Designing a minibinder against a Nonlabens malectin domain-containing protein

The target is a malectin domain-containing protein from Nonlabens, possibly a single domain of it, with this sequence: MLLFTFLLTSPTYGQVGINTIEPDPSAMLDITSSDKGVLFPRMDLNDLNEAAPVTNPQKSLMVWNTDEANGGALEGFYYWDGTKWSSLKGETSPELSGVYGQSTLSNDGNYNLQRNNNTAITGPSSSSGSSGVNVSNQFSMSTQISGIYEVIFTITFRKEQNNGADQIQFFLSENNNPLPAATLTAALTRNKETVTFKGLVELRAFQTYGLGISRSNQAPNSVALTIFSDLTQFSLERQ

The starting minibinder has this sequence: SKEERFAEIYEGLGILQPIYDELEAELEQIFKDNPDLSKEERREIEREYNKLFDILAKFEKRLIKLYFEIEAE

A model of the two together, with the target as the first chain:
């Protein structure tokens, strides 16, 4: 009598038990099994900083990232933190310090530098990278994890004609735009010379990183130089 | 005037061009005339020429430095 009346007047909790008749009071969903699990929605999170393919995700929404667009390097469980997809693996672990990439130019490049232009150093490259870095064979790479990286680049170069007083800037680029924090200036001479940059730089996931050149001065109208293979390389290592 | 001083620097840089060209051509001719040189022998000859290129580069860098000092006045 009292138990039947209590069931008619009790608040409806809306708990769901799967293979359990007594779901824990702290769970809205309680699943009990010794041989089955839960498949979460599987999708390709092409850019962890974008909500897509999910429309207006709520904070804590969880998915399995297949990461097919990037070869599965970051496959796993992710949740929406309110602004980006974060891995359930915990990106503060010491293993995340093993996120690195390196690219070495395989062929010499000949360049004519124009006034007020950035010029990309491109061409076939020998590259290697850990999980979390996509390397190309064209002297570029991207990371799948935003953060602070140690950036090292070495460039070997020579002016091909001595037709002006020339200073140039070498830089790490993000989508062909110079990163001021990873820029150095050199005098350009007819001598074959090597310069090296090393520094800590904030990098964003899924941007294209490479090396570039610009002119510090505007005379003459153009400047011809060679960038030499094997002694021209760059590396990114997440800190 | 600044323009006259720049013209003198450009004249100095222009004198370096044929000197670089001559040294490069001499090095090329040595290798063309001596195809049997070992890798080590070629490297030794190149090292001697690099000393001359280093001297020219030091002079060239002084002219470049002077250009930008004048430009900043």
């Amino acid at each position: 009598m009292l138990l039947f009346t209590f069931l008619l007047t009790s608040p409806t909790y809306g708990q769901v038990g799967i293979n359990t008749i007594e779901p824990d009071p702290s769970a809205m969903l309680d699943i009990t099994s010794s041989d089955k699990g839960v498949l979460f929605p599987r999708m390709d999170l092409n850019d962890l900083n974008e909500a897509a393919p999910v429309t207006n995700p709520q904070k804590s929404l969880m998915v399995w990232n297949t990461d097919e667009a990037n070869g599965g390097a970051l496959e796993g469980f992710y949740y929406w933190d309110g602004t980006k997809w974060s891995s359930l693996k915990g990106e503060t672990s010491p293993e995340l310090s093993g996120v690195y990439g390196q690219s070495t130019l395989s062929n010499d490049g000949n360049y004519n530098l124009q006034r007020n232009n950035n010029t990309a150093i491109t061409g076939p490259s020998s590259s290697s990278g850990s999980s979390g870095v996509n390397v190309s064979n064209q002297f570029s790479m991207s990371t799948q994890i935003s953060g602070i990286y140690e950036v090292i680049f070495t460039i070997t170069f020579r002016k091909e004609q001595n037709n002006g007083a020339d200073q140039i800037q070498f830089f790490l680029s993000e989508n062909n735009n110079p990163l001021p924090a990873a820029t150095l200036t050199a005098a350009l001479t007819r001598n074959k010379e090597t310069v090296t940059f090393k520094g800590l730089v904030e990098l964003r996931a899924f941007q294209t990183y490479g090396l570039g050149i610009s002119r510090s001065n505007q005379a003459p109208n153009s400047v011809a130089l060679t960038i030499f293979s094997d002694l021209t390389q760059f590396s990114l290592e997440r800190q | 005037s600044k323009e006259e001083r720049f013209a003198e620097i450009y004249e100095g840089l222009g004198i370096l061009q044929p000197i670089y060209d001559e040294l490069e051509a001499e090095l090329e001719q040595i290798f063309k005339d001596n195809p049997d040189l070992s890798k080590e022998e070629r490297r030794e000859i190149e090292r001697e020429y690099n000393k001359l290129f280093d001297i020219l580069a030091k002079f060239e860098k002084r002219l470049i430095k002077l250009y930008f000092e004048i430009e900043a006045e």

All structures and outcomes here are computed rather than measured, so read every effect on binding as a prediction.

What does Y10L do in the binder's first helix? The design is far less likely to bind, by the model. Tyr10 rests against the target's Gly164, and with leucine the binder cannot be placed reliably. Glycine has no side chain, so a broad aromatic ring may cover its exposed backbone better than a shorter, branched group.

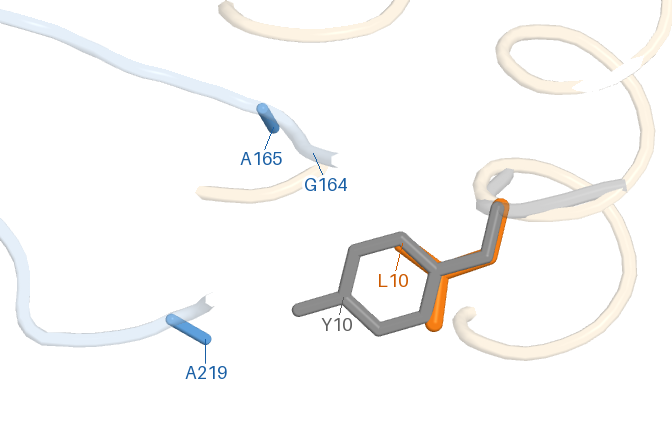
Y10L overlaid on the starting pose near target Gly164, Ala165 and Ala219, with the old side chain gray, the new one orange and target residues blue. Only one of the repeated predictions is pictured each time, with dashes for its possible hydrogen bonds; a bond that most other predictions lack is treated as absent in the text.

How does the starting design respond to E24R and K61R, one in each helix? Together they bring a large predicted loss. Binder Glu24 forms a salt bridge with target Arg190, while binder Lys61 lies against Thr189 and pairs with Glu193. The mutant has no dependable placement. Facing Arg190 with another positive charge is a plausible cause, but the two mutations cannot be judged separately.

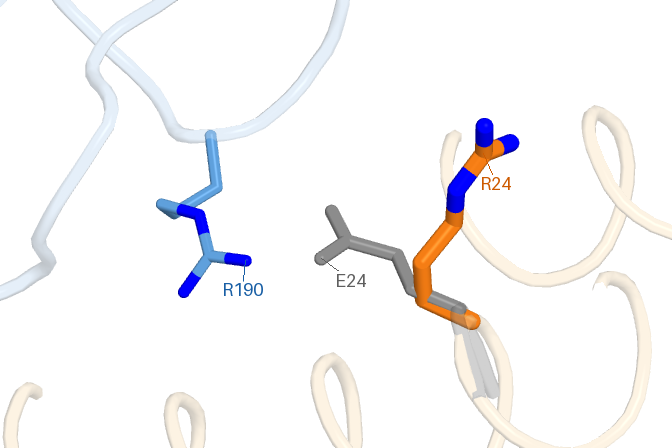
E24R overlaid on the starting pose beside target Arg190.

What happens with P18K in the first helix? It ranks much worse, and its position on the target becomes uncertain. Pro18 has no consistent contact with the target, so contacts do not explain this. Proline can bend a helix, and it may help orient its neighbors.

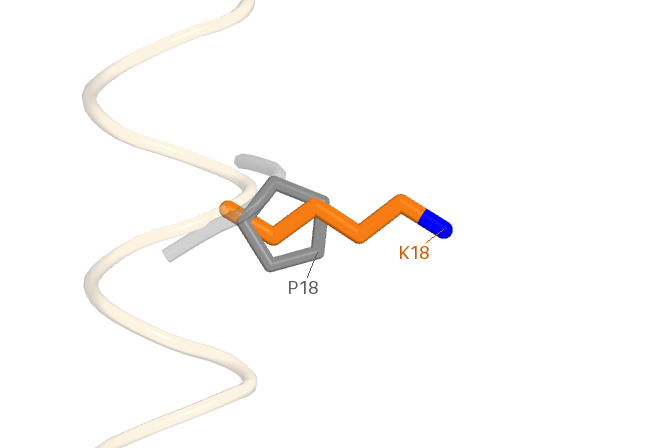
P18K overlaid on the starting pose, with no target residue near enough to draw.

What about F68D, near the end of the second helix? This is computed to be strongly unfavorable. Binder Phe68 lies against target Gln167 and Asn217, whereas the aspartate design finds no convincing fit. A small, charged side chain probably cannot replace the ring's broad surface.

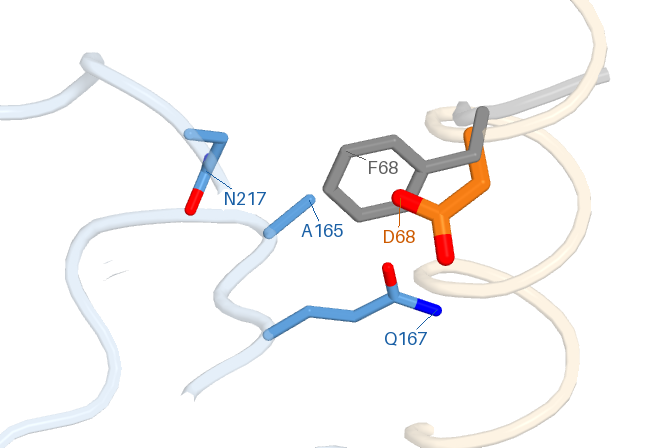
F68D overlaid on the starting pose near target Ala165, Gln167 and Asn217.

How does E24H fare? The predicted loss is large. Histidine is mostly neutral and cannot reproduce Glu24's salt bridge to target Arg190, and the model no longer settles on a complex. This single mutation suggests that the negative charge matters.

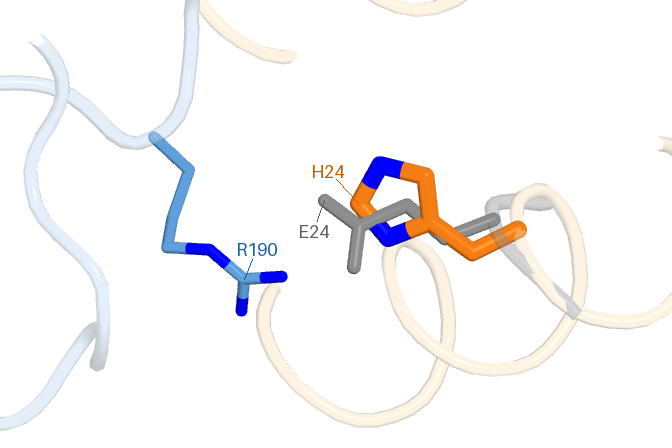
E24H overlaid on the starting pose beside target Arg190.

What comes of pairing F53T and D54L in the second helix? The design ranks better and becomes the current lead. Phe53 only grazes target Asn191, but Thr53 sits against it and forms a hydrogen bond. Leu54 cannot make the side-chain hydrogen bond of aspartate, though its backbone bonds to Asn191. Elsewhere, binder Tyr20 gains contact with target Asn162, and binder Glu60 hydrogen-bonds to that same residue. This comparison alone cannot divide the credit between the mutations.

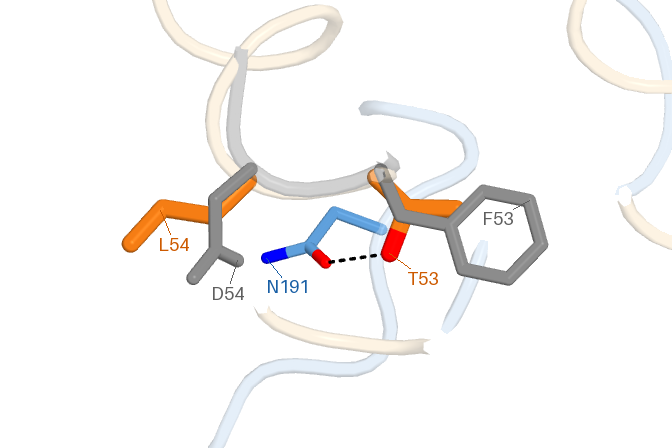
F53T and D54L beside target Asn191.

What does E60K do to this lead? By the model, binding becomes far less likely. Glu60, in the second helix, touches target Thr189 and hydrogen-bonds to Asn162 and the backbone of Arg190. With lysine, no trustworthy complex emerges. Its side chain cannot accept hydrogen bonds, and it would bring positive charge close to the target's Lys159.

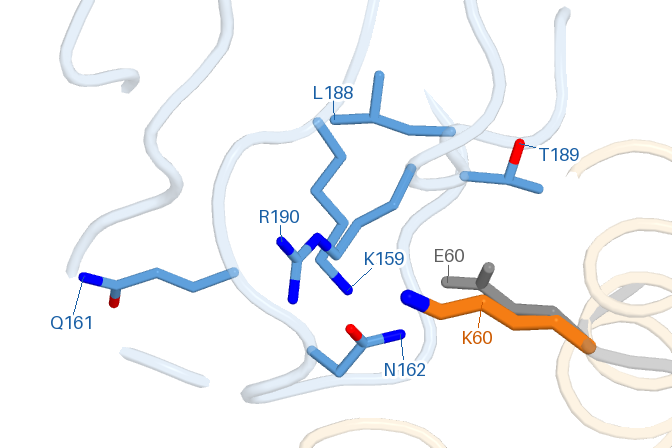
E60K overlaid on the lead's pose near target Lys159, Asn162, Thr189 and Arg190.

What if T53F restores the original phenylalanine while Leu54 stays? The design ranks far worse. The hydrogen bond from Thr53 to target Asn191 gives way to a glancing contact, and the binder shifts. Leu54 loses its backbone bond to Asn191, and Tyr20 and Glu60 lose their contacts with target Asn162. This isolates the value of Thr53, whose small polar side chain seems to suit the asparagine better than a bulky ring.

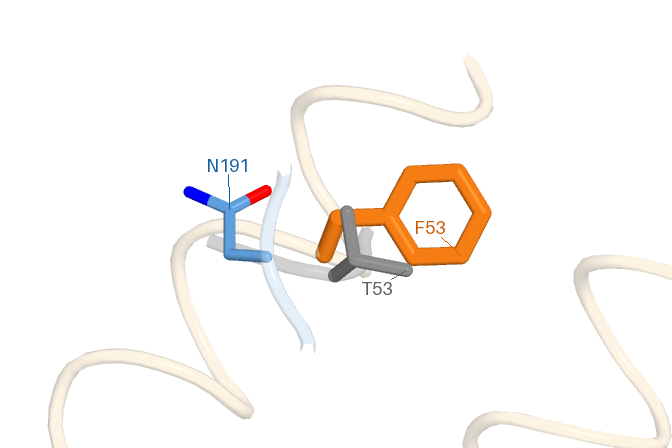
T53F beside target Asn191.

How does E24M compare with the current lead? It is computed to be highly unfavorable, with no reliable placement. In the lead, Glu24 pairs with target Arg190 but also sits near the like charge of target Glu160. Methionine would remove both the attraction and the repulsion, so the result suggests that the salt bridge is worth more than the repulsion costs.

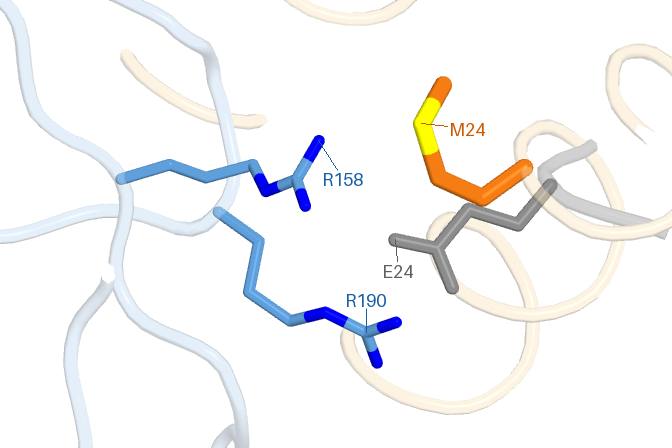
E24M overlaid on the lead's pose near target Arg158 and Arg190.

What if L54D restores the original aspartate while Thr53 stays? This is a predicted gain, and the design becomes the current lead. Asp54 hydrogen-bonds to target Asn191 in place of leucine's backbone bond, and binder Gln17 gains a hydrogen bond to Arg190, although Tyr20 and Glu60 let go of Asn162. Two polar side chains appear to suit Asn191 well. The lead now differs from the start only by F53T, so that mutation helps without Leu54.

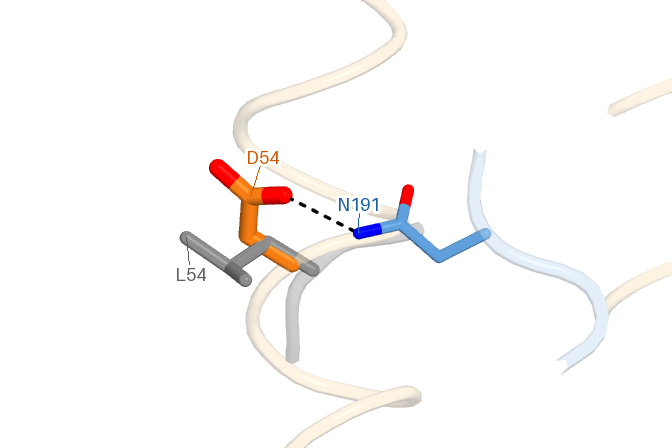
L54D beside target Asn191.

What is the effect of G14T in the first helix? The design is less likely to bind, by the model. Gly14 just brushes target Asn163, and Thr14 makes no lasting contact. So small a change in contacts explains little, though threonine's branching near the backbone may sit awkwardly in this helix.

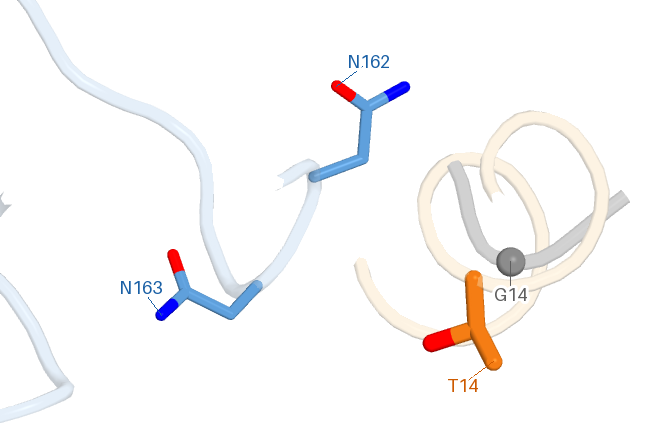
G14T near target Asn162 and Asn163.

How does E60F turn out? It brings a large predicted loss and leaves the complex poorly defined. In the current lead, Glu60 forms a salt bridge with target Lys159, touches Thr189 and hydrogen-bonds to the Arg190 backbone. Phenylalanine offers surface area but can make neither polar interaction.

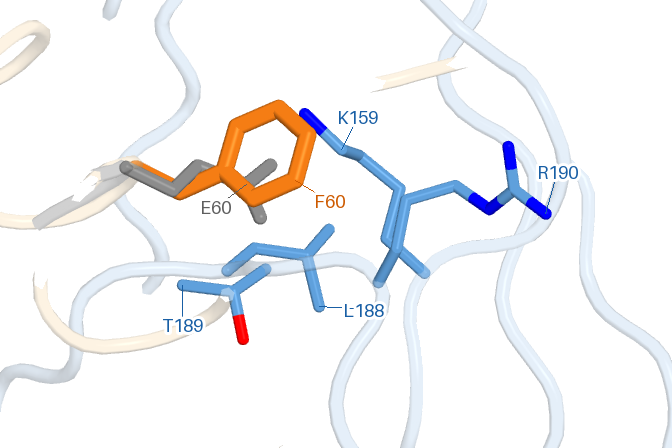
E60F overlaid on the lead's pose near target Lys159, Thr189 and Arg190.

Where does F68N rank? It falls far below the current lead. Phe68's contacts with target Gln167 and Asn217 give way to an uncertain placement. Asparagine is neutral, so the earlier result with aspartate is probably about more than charge: both lack the ring's size and nonpolar surface.

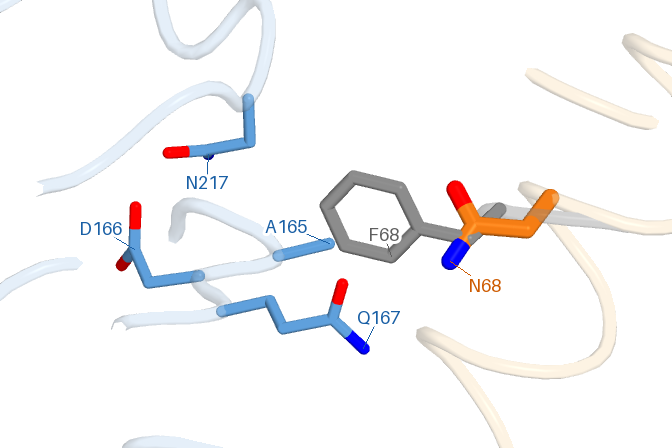
F68N overlaid on the lead's pose near target Ala165, Gln167 and Asn217.

What does the model make of E60D? It finds the design much less likely to bind and cannot place it with confidence. Aspartate keeps the charge of Glu60 but is one carbon shorter. Reach seems to matter too, perhaps for touching target Thr189 while bonding to the Arg190 backbone.

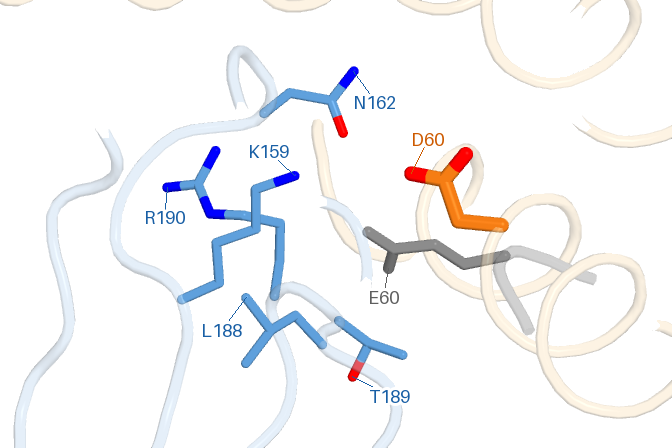
E60D near target Lys159, Thr189 and Arg190.

What do G14Y and Q17S do together in the first helix? The ranking is essentially unchanged, and the current lead stays. Tyr14 finds no regular partner, where glycine brushed target Asn163. Ser17 touches Asn162 instead of making glutamine's hydrogen bond to Arg190, and binder Glu60 loses its salt bridge to Lys159. The mutations may each matter little or may offset one another, but position 14 evidently has room for more than glycine in this setting.

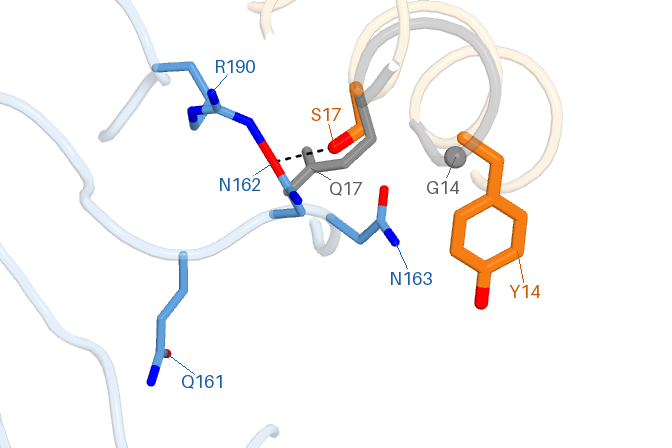
G14Y and Q17S near target Asn162, Asn163 and Arg190.

What follows from T53V with F68Y? The pair is computed to be very unfavorable, and no credible complex remains. Valine resembles threonine in shape but lacks the hydroxyl that bonds to target Asn191. Tyrosine adds a hydroxyl to the ring that lies against Gln167 and Asn217. Either mutation, or both, could be responsible.

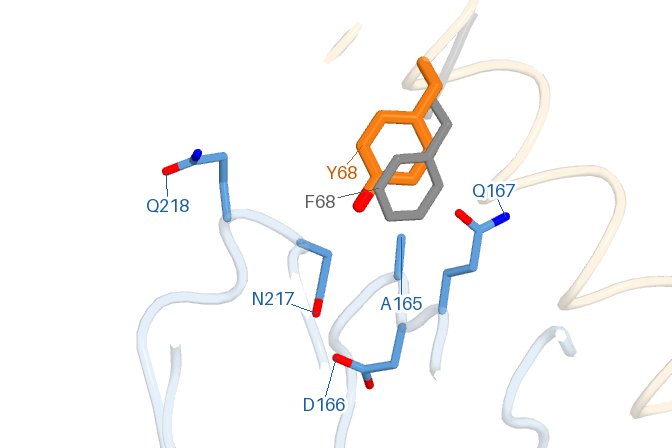
F68Y overlaid on the lead's pose near target Ala165, Gln167 and Asn217.

How does Y67W fare in the second helix? It ranks worse. Both rings rest on target Ala165, so the larger one gains no new partner, and binder Glu60 loses its salt bridge to Lys159. Tryptophan may nudge the helix, but the preceding G14Y and Q17S design lost that bridge at no clear cost, so the contacts leave the reason open.

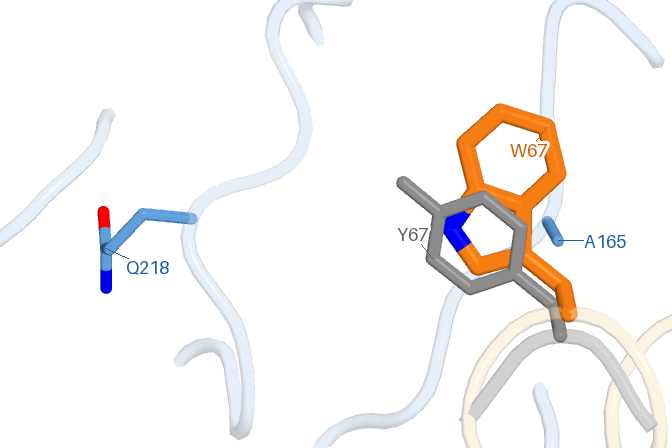
Y67W near target Ala165 and Gln218.

What does Q17Y do in the first helix? The design is more likely to bind, by the model, and becomes the current lead. Gln17 offered a hydrogen bond to target Arg190. Tyr17 lies against Asn162, Asn163 and Arg190 and hydrogen-bonds to Lys159 and the Gly164 backbone. Binder Tyr20 also gains contact with Asn191 and binder Asp21 bonds to Asn162, while Glu60 gives up its bridge to Lys159. A broad ring with a polar tip seems well matched to this loop, which offers both surface to cover and hydrogen-bond partners.

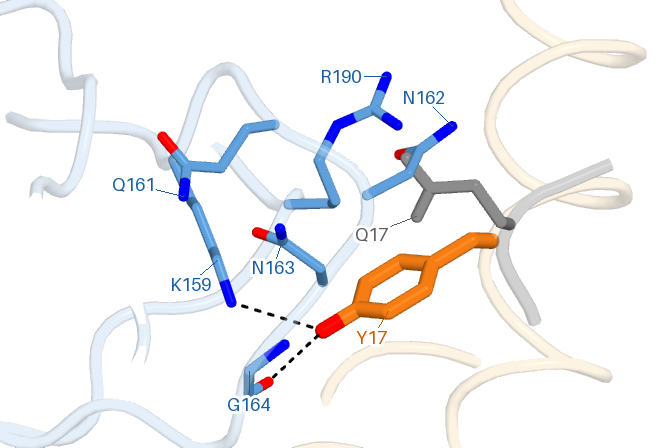
Q17Y among target Lys159, Asn162, Asn163, Gly164 and Arg190.

The best design overall carries Q17Y and F53T. It ranks far better than the start, and the model is confident in its interface. Its sequence is: SKEERFAEIYEGLGILYPIYDELEAELEQIFKDNPDLSKEERREIEREYNKLTDILAKFEKRLIKLYFEIEAE

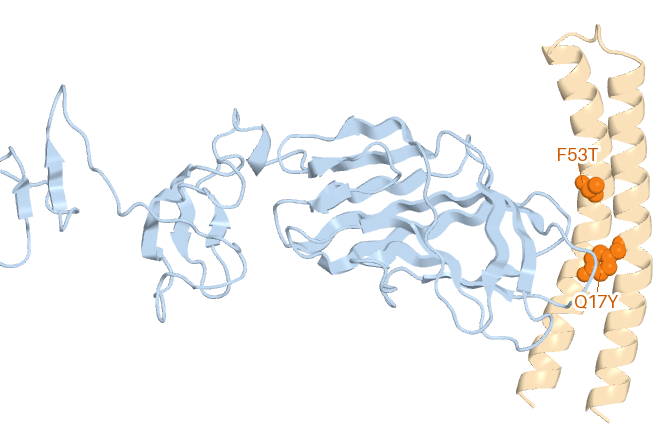
The whole final complex, with the target pale blue, the binder pale orange and the side chains that differ from the start as orange spheres.

The predictions favor two helices that engage the target's loops at Gln161 to Asp166 and Leu188 to Asn191, along with neighboring strand residues. Along the first loop they favor aromatic side chains on the binder: Tyr10 over Gly164, Tyr17 against Asn162 and Asn163, Tyr67 on Ala165, and Phe68 against Ala165, Asp166 and Gln167. Binder Leu13 and Ile64 add nonpolar contact with Ala165, though neither was varied.

Along the second loop, the predictions favor polar and charged partners. Target Arg190 pairs with binder Asp21 and Glu24, and target Asn191 takes hydrogen bonds from binder Thr53 and Asp54. Binder position 60 prefers glutamate, which reaches Thr189 and the Arg190 backbone, although its bridge to Lys159 appears dispensable. Binder Lys61 complements target Glu193, but was never changed alone.

The model argues against removing the acid at binder position 24, shortening or replacing Glu60, and putting phenylalanine at 53 or leucine at 54. It also disfavors leucine at 10, threonine at 14, tryptophan at 67 and small polar residues at 68. Pro18 is worth keeping too, since replacing it with lysine brings a large predicted loss even though it has no regular contact with the target.